# Side-chain choices in a minibinder against a plant peroxiredoxin

The surface covered by this binder, on a peroxiredoxin from flowering plants (Mesangiospermae), consisted of largely hydrophobic β-strands bordered by loops and by helices carrying charged side chains. The binder was a 67-residue miniprotein with three helices and one strand.

Target sequence: MPGLTIGDTIPNLQVESTHGVIKLHDFLSNSWTILFSHPGLQPRSKVTYPIISDPNREVIKQLNMVEPDEKDASGNTVPSRALHIVGPDLKIKLSFLYPASTGRNMDEVMRVVESLQRAAKHKVATPANWKPGDPVVISPSVSNEEAKKMFPQGYEAPDLPSGKDYLRFTHVD

Starting binder sequence: GLTEEQKKILLAREKLKRQLPILEESEFTGDSDEAMKQLEKVDSEDVDEEIDKRIKLVVISTGPIRN

Predicted complex (target, then binder):
């Protein structure tokens, strides 16, 4: 069976954490969540987020966060550098899969979260190389009448050779 | 100049980077590359109060948790 991917609902696991026993659906509902695995934690200061205890690797296996064919010095399964962005509906909206040699880039994770949140809220898409603050494209499924209501700040439609307004750019938060 | 919303986003990114755990345990892979031992570091600078509440962080640890 293929592992969890975009569009799949996070399983409602019951787990032990630094915040006590957590049921994932209760804790994650109605929030955007960055969910990632780590082989060991030594935070410099107390952290406010829950840390799920998974010494048996059962949680990372169910979340598709296992490094293939890798074992630690004790012969145990190693967590991948995977990261899931989970939406308020408990579905995976995007996943990063990094090899062990590649550290995660939180600037990129935040950029992607901001793109996903805007797309969920405003019926827009972010263009290639988009950064927060850049314009977004209004979804083609939104008529010009709807767009005037949804985007009262206005939008720009460049002149295209076809003469049609295929691309409509606006700014959203 | 940055808007107030842009400042919040930048602060949230910085706080998340500083909250990433520093990996000092050798219990993950017996890695054979010296560069891999330095893969994730969280800057230890003080972090101002509170995050943009639009984003939660949840970590799954397969190793010991030291507070």
């Amino acid at each position: 069976m293929p592992g969890l991917t975009i569009g799949d609902t996070i399983p409602n696991l019951q787990v032990e954490s630094t915040h006590g026993v957590i049921k994932l659906h209760d804790f994650l509902s109605n929030s955007w969540t960055i969910l990632f695995s780590h082989p060991g934690l030594q935070p410099r200061s107390k952290v406010t987020y829950p840390i799920i205890s998974d010494p048996n690797r059962e949680v990372i296996k169910q979340l598709n966060m296992v490094e293939p064919d890798e074992k630690d010095a004790s012969g145990n399964t190693v967590p991948s550098r995977a990261l899931h962005i989970v939406g308020p509906d408990l579905k995976i909206k995007l996943s990063f899969l990094y090899p062990a040699s590649t550290g995660r880039n939180m600037d990129e994770v935040m950029r992607v979260v901001e793109s996903l949140q805007r797309a969920a809220k405003h019926k827009v898409a972010t263009p290639a190389n988009w950064k927060p603050g850049d314009p977004v494209v209004i979804s083609p499924s939104v008529s010009n009448e709807e767009a005037k209501k949804m985007f009262p700040q206005g939008y720009e439609a460049p002149d295209l050779p076809s003469g049609k307004d295929y691309l409509r750019f606006t700014h959203v938060d | 100049g940055l808007t107030e919303e842009q400042k919040k986003i930048l602060l949230a990114r910085e706080k998340l980077k500083r909250q990433l755990p520093i990996l000092e345990e050798s219990e993950f892979t017996g890695d054979s590359d010296e560069a891999m031992k330095q893969l994730e570091k969280v800057d230890s600078e003080d972090v101002d109060e509170e995050i943009d509440k639009r984003i939660k962080l949840v970590v799954i640890s397969t190793g010991p948790i030291r507070n």

Every structure and every effect on binding described here was computed rather than measured. Each mutant was built on the best design up to that point, called the baseline, and all mutations were in the binder. The starting design could not be placed reliably on the target, so the original contacts of its residues were unknown.

## The helices, the strand and the tail

F28D replaced an aromatic ring in the binder's first helix with a small acid. In simulations of the complex, the mutant was predicted to bind about as favorably as the baseline. Its placement was uncertain, leaving no contacts to interpret, and Phe28 stayed.

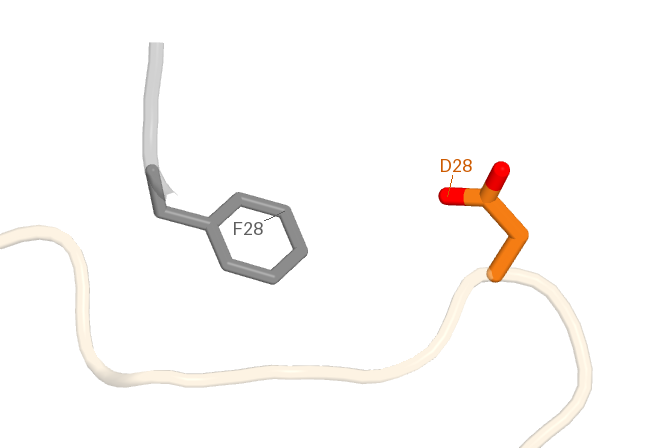
F28D, with the old binder overlaid on the new pose, the old side chain gray and the new one orange; target residues, blue in close-ups, were too distant to draw. The close-ups each come from a single predicted structure, whose polar contacts are dashed; the text goes by what most predictions agree on, which may be fewer bonds.

E24N shortened a side chain in the same helix and removed its negative charge. Engineered into the baseline, it was predicted to leave binding much as it was. Asn24 could not be assigned a partner, and the glutamate was retained.

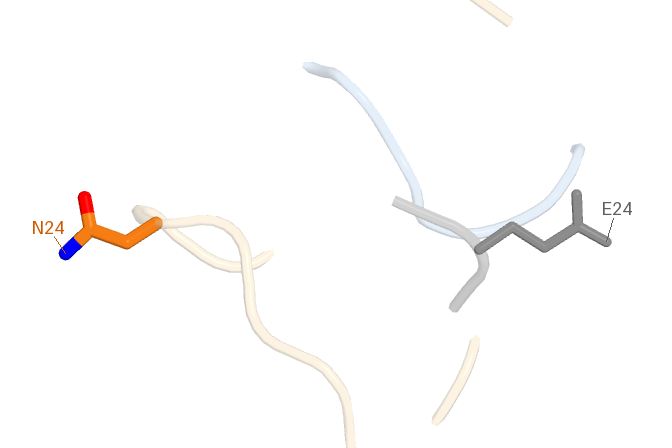
E24N, with the old binder overlaid on the new pose and no target residue near enough to draw.

E40D shortened an acid in the second helix, while L57F put an aromatic ring on the strand. Their computed effect on binding was neutral. Asp40 made no lasting contact, while Phe57 lay against the target's Ile34 and Tyr49. That was a reasonable hydrophobic match, but the pair was not kept.

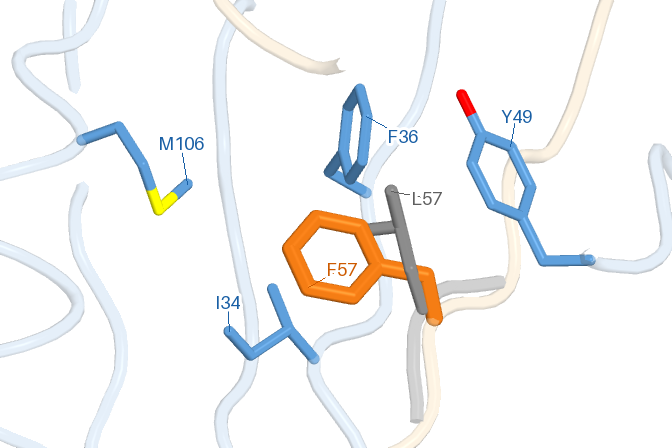
L57F beside target residues Ile34, Phe36, Tyr49 and Met106.

R66K exchanged one positive side chain for another in the C-terminal tail. The modelled mutant bound about as well as the baseline. It had no dependable orientation on the target, and Arg66 stayed.

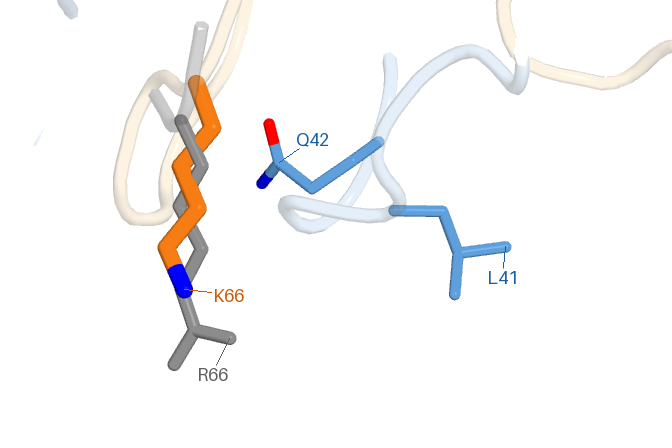
R66K with the target's Leu41 and Gln42.

F28N put a neutral amide in place of the ring in the first helix. The mutation was predicted to make little difference to binding and was dropped. As with aspartate here, the pose remained unresolved.

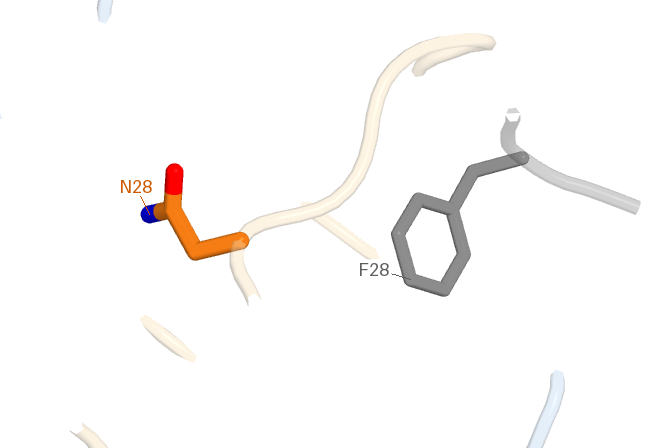
F28N, with the old binder superimposed on the new pose and no target residue in drawing range.

V58I added one carbon to a strand residue while keeping its β-branching. The predicted effect was neutral. Both side chains generally suit strands, but the complex was too uncertain to compare their packing, and Val58 remained.

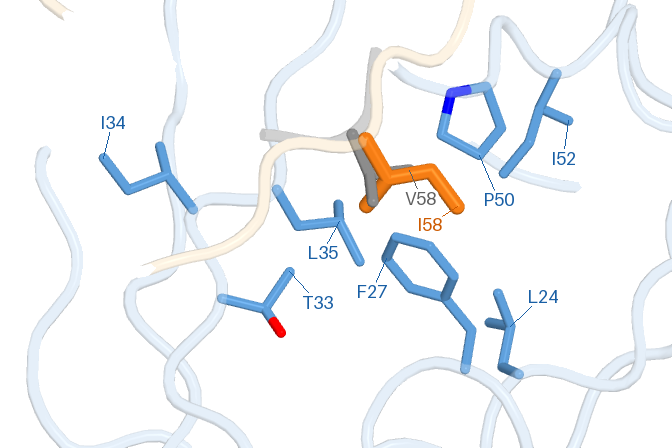
V58I among target residues including Phe27, Thr33, Leu35, Pro50 and Ile52.

L23I and F28M reshaped two hydrophobic side chains in the first helix. In the computed complex, this mutant bound about as favorably as the baseline. No trustworthy contacts emerged for either residue, and neither mutation was carried forward.

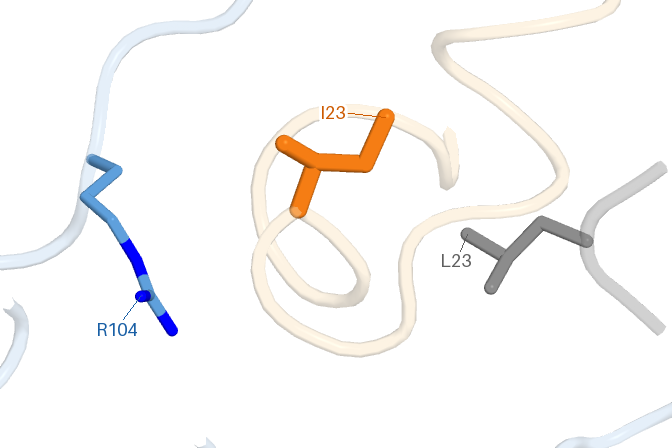
L23I near the target's Arg104, with the old binder overlaid on the new pose.

Q6D introduced a negative charge early in the first helix. Added to the baseline, it left predicted binding about the same. Asp6 found no consistent partner on the target, which probably explained the indifference, and it was set aside.

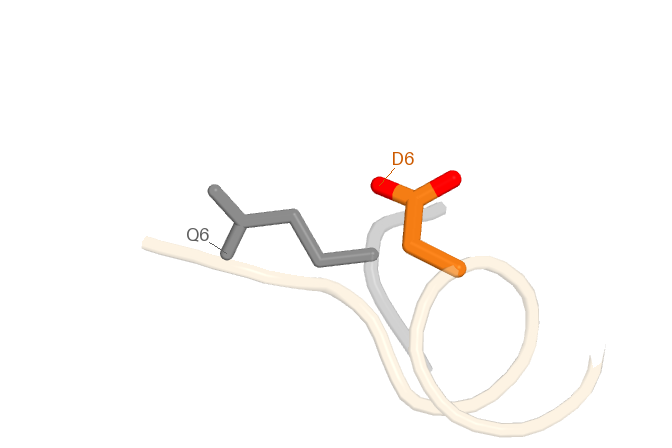
Q6D, with the old binder superimposed on the new pose and no target residue close enough to show.

## In and around the binder's strand

L23F enlarged a hydrophobic residue in the first helix, and K56M removed a charge from the strand. Their modelled effect on binding was neutral, and neither was kept. Phe23 had no stable contact. Met56 rested against the target's Phe27 and Ser31 and formed backbone hydrogen bonds with its Trp32 and Ile34, a kind of pairing that needs no particular side chain.

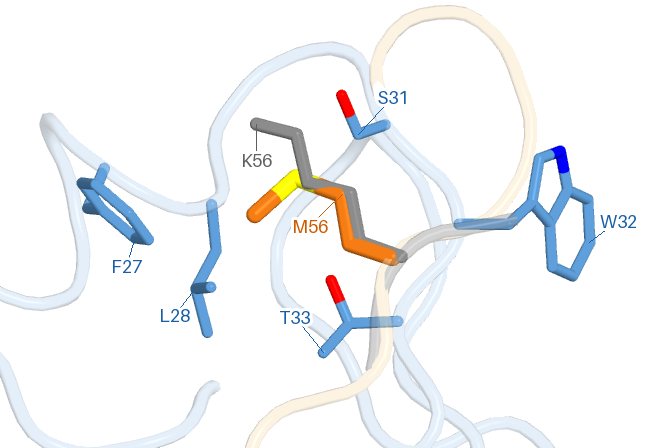
K56M with target residues Phe27, Leu28, Ser31, Trp32 and Thr33.

K56L and V59W made the strand greasier and bulkier. The mutant was predicted to bind about as well as the baseline. The extra hydrophobic surface did not yield a well-defined complex, and both mutations were dropped.

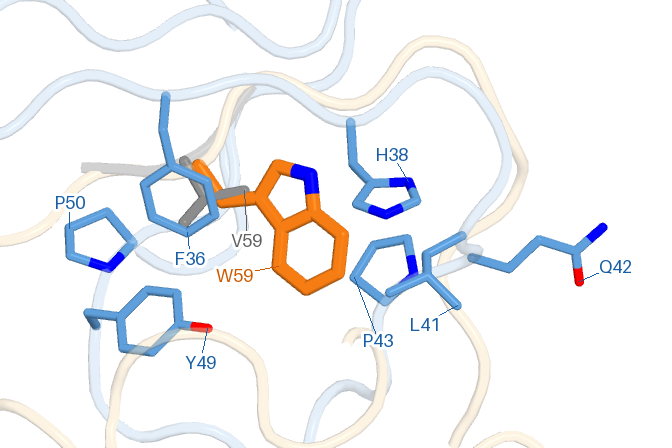
V59W among target residues including Phe36, His38, Leu41, Pro43 and Tyr49.

K56L was next paired with E40Y, an acid-to-aromatic change in the second helix. Together they were predicted to leave binding essentially unchanged and were not retained. Tyr40 made no persistent contact. Leu56 touched the target's Ser31 and Thr33 and made the same backbone bonds as Met56, suggesting that the choice of side chain mattered little there.

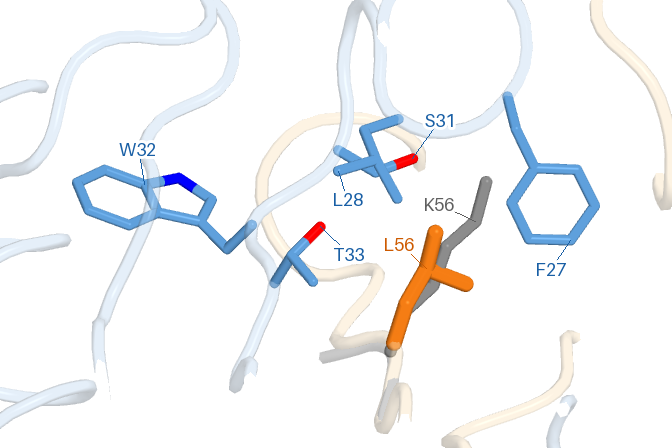
K56L beside the target's Phe27, Leu28, Ser31, Trp32 and Thr33.

I9F added a ring to the first helix, while I55V trimmed the loop residue leading into the strand. The computed effect was neutral. The pose was too doubtful to offer an explanation, and both isoleucines stayed.

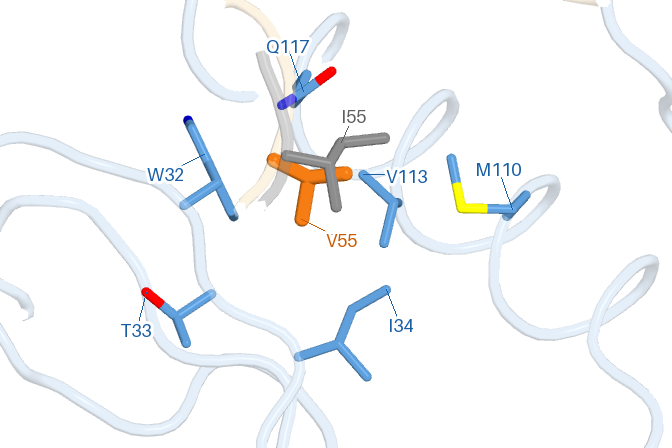
I55V with target residues including Trp32, Ile34, Met110 and Val113.

L57Y placed a phenol on the strand, and N67Q lengthened the last residue of the tail. As modelled, the mutant bound about as favorably as the baseline. Neither residue could be located reliably against the target, and the starting design remained the baseline.

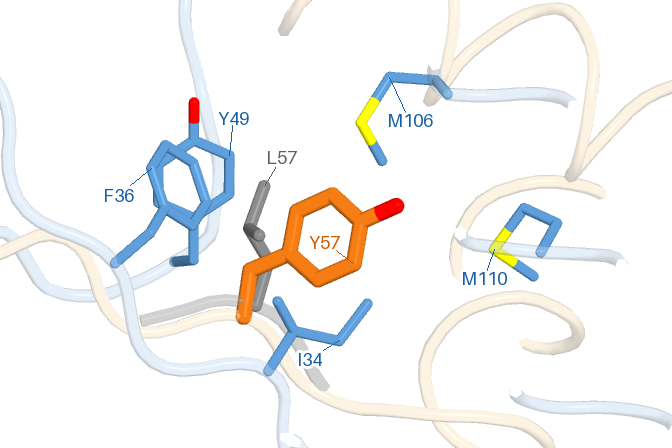
L57Y near the target's Ile34, Phe36, Tyr49, Met106 and Met110.

D52A removed an acid from the third helix, and T62G removed the side chain just past the strand. Engineered into the baseline, the pair was predicted to tighten binding greatly, and this mutant became the new baseline. Gly62 formed a backbone-to-backbone hydrogen bond with the target's His38, and its backbone also bonded to the target's Arg57. Ala52 had no regular contact with the target.

A plausible reading was that glycine, being small and able to adopt backbone angles difficult for threonine, let the chain leave the strand close to the target's loops. Alanine also favors helices more than aspartate does, however, and may have steadied the fold. Neither mutation was tested alone, so the gain belonged to the pair.

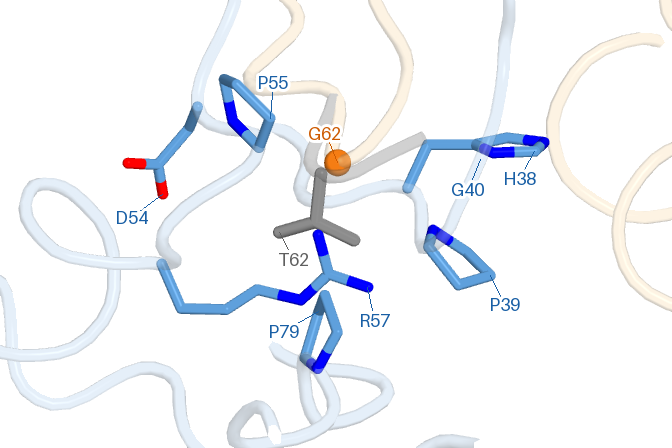
T62G among target residues including His38, Pro39, Gly40, Asp54 and Arg57.

## The helical contacts and the loop after the strand

R13K and I65T came together. In the baseline, Arg13 of the first helix lay against the target's Met110 and Glu114, forming a salt bridge with the latter while sitting near the like charge of the target's Arg118. Ile65, in the tail, touched the target's Ser53. The predicted effect of the pair was neutral, and it was not kept.

Lys13 preserved the packing and the salt bridge, no longer approached Arg118, and hydrogen-bonded to the target's Gln117. Thr65 only grazed the target's Pro55. Elsewhere, binder Ile55 gained contact with target Trp32, while binder Glu40 lost contact with target Lys46. These small gains and losses may have cancelled.

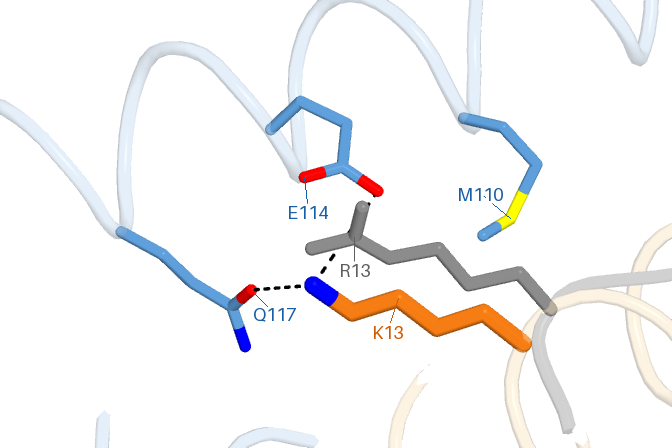
R13K facing the target's Met110, Glu114 and Gln117.

F28L changed the first-helix ring that rested on the target's Arg81 in this baseline. In simulations, the mutant was predicted to bind more favorably, and it became the baseline. Leu28 itself hardly reached Arg81. New hydrogen bonds joined binder Gln19 to target Tyr49 and the backbone of binder Gly63 to that of target Leu41. Meanwhile, binder Leu16 lost its packing against target Ile34, and binder Val58 and Val59 lost contacts with target Pro50.

The contacts did not clearly explain the gain, though a smaller, helix-friendly residue may have let the binder settle differently. Aspartate, asparagine and methionine had been tried here only in the poorly placed starting design, so they offered no fair comparison.

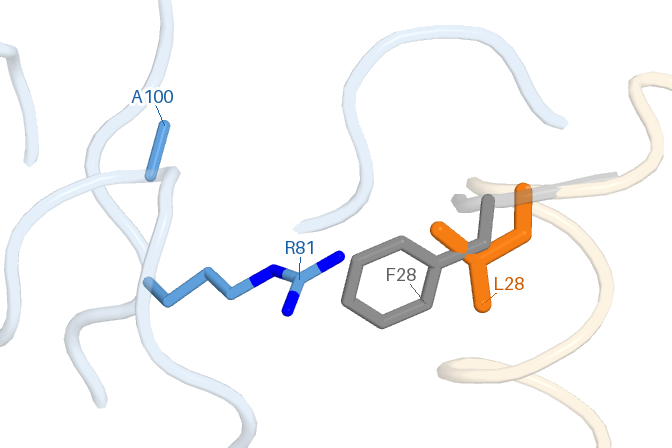
F28L with the target's Arg81 and Ala100.

K53Q removed the charge from a third-helix residue whose backbone hydrogen-bonded to the target's Ser31. Built into the baseline, the mutation was predicted to preserve binding. Gln53 made the same bond, presumably because it did not depend on the side chain. Lys53 stayed.

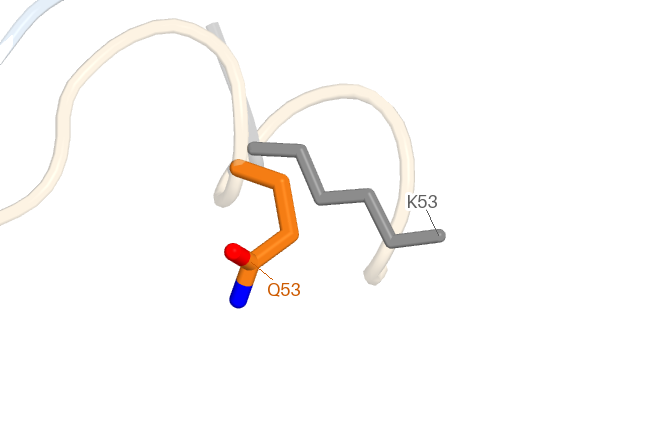
K53Q, with no target residue near enough to draw.

Q19K and G62A altered two separate contacts. Gln19, in the first helix, had packed against and hydrogen-bonded to the target's Tyr49, while Gly62 had bonded through its backbone to the target's His38 and Arg57. The computed effect on binding was strongly negative, and the baseline was unchanged.

Lys19 still touched Tyr49 but lacked the hydrogen bond. Ala62 kept both backbone bonds and added contact with the target's Pro39. Farther along the tail, however, Gly63 and Arg66 lost their hydrogen bonds to the target's Leu41 and Gln42, respectively. Binder Pro21 also left target Met106, although binder Val59 regained its backbone bond to target Pro50. Even a methyl group at position 62 may have displaced the tail, which would fit the earlier gain when threonine was removed. A cost from the new charge at position 19 could not be excluded.

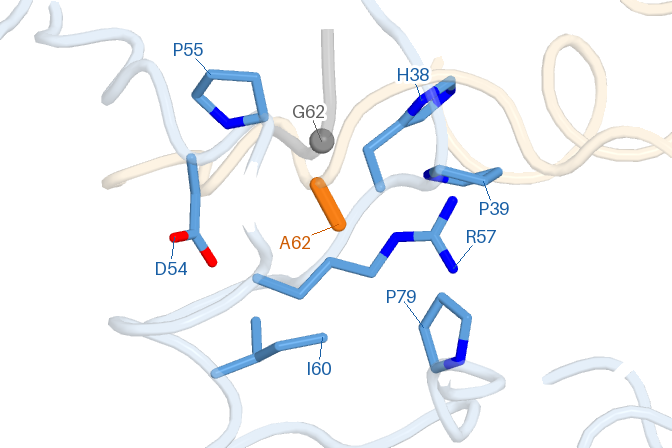
G62A among target residues including His38, Pro39, Asp54, Pro55 and Arg57.

P21K replaced a proline within the first helix that lay against the target's Met106. This mutant was predicted to bind more favorably than the baseline and was carried forward. Lys21 still touched Met106, and the new contacts appeared at its neighbors: binder Lys17 packed against the target's Met106 and Asp107, and binder Leu20 reached the target's Ile34. Proline lacks the amide hydrogen needed for regular helical bonding, so replacing it probably let this stretch lie better against the target.

The hydrogen bond from binder Gln19 to target Tyr49 disappeared here too. Its loss in an improved mutant hinted that this bond alone did not account for the large drop with Q19K and G62A.

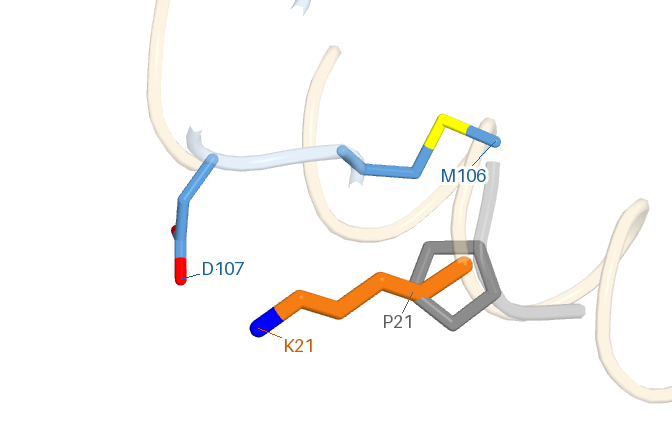
P21K beside the target's Met106 and Asp107.

## The interface as a whole

The best design of the series carried P21K, F28L, D52A and T62G. It had a confidently modelled interface and was predicted to bind far better than the start.

Final binder sequence: GLTEEQKKILLAREKLKRQLKILEESELTGDSDEAMKQLEKVDSEDVDEEIAKRIKLVVISGGPIRN

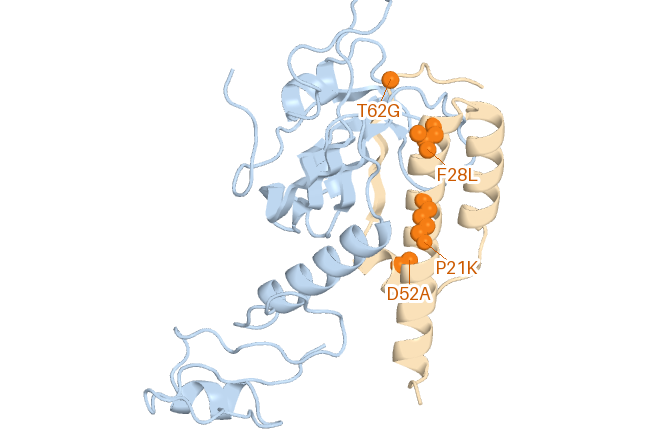
The final complex, with the target pale blue, the binder pale orange and the side chains that differ from the start shown as orange spheres.

The predictions favored a binder built around a strand, residues 56 to 61, whose backbone paired with the target's Trp32 to His38 on one side and Pro50 to Asp54 on the other. Its hydrophobic side chains met the target's own, with Leu57 on target Ile34 and Tyr49, Val58 on target Leu35, Val59 on target Ile51, and Ile60 on target Ile52. Bulkier or greasier strand residues brought no predicted gain, though they were tried only in the starting design.

The first helix supplied a second contact surface. Its Leu16, Leu20 and Leu23 covered the target's Met110, Met106 and Phe36, with complementary charges at either end. Binder Arg13 and Lys17 paired with target Glu114 and Asp107, and binder Glu24 and Glu27 with target Arg81 and Arg104. From the second helix, Met36 packed against the target's Leu41, Pro43 and Ile51, and Asp43 hydrogen-bonded to its Thr48. Most of these roles were read from the final model rather than tested individually.

The predicted gains seemed to come from letting those surfaces seat properly. The favored choices were glycine at binder position 62 together with alanine at 52, leucine over phenylalanine at 28, and a helix-compatible residue such as lysine at 21. The predictions argued against proline in that stretch of helix and, with the caveat that position 62 was never changed alone, against any side chain where the binder left its strand.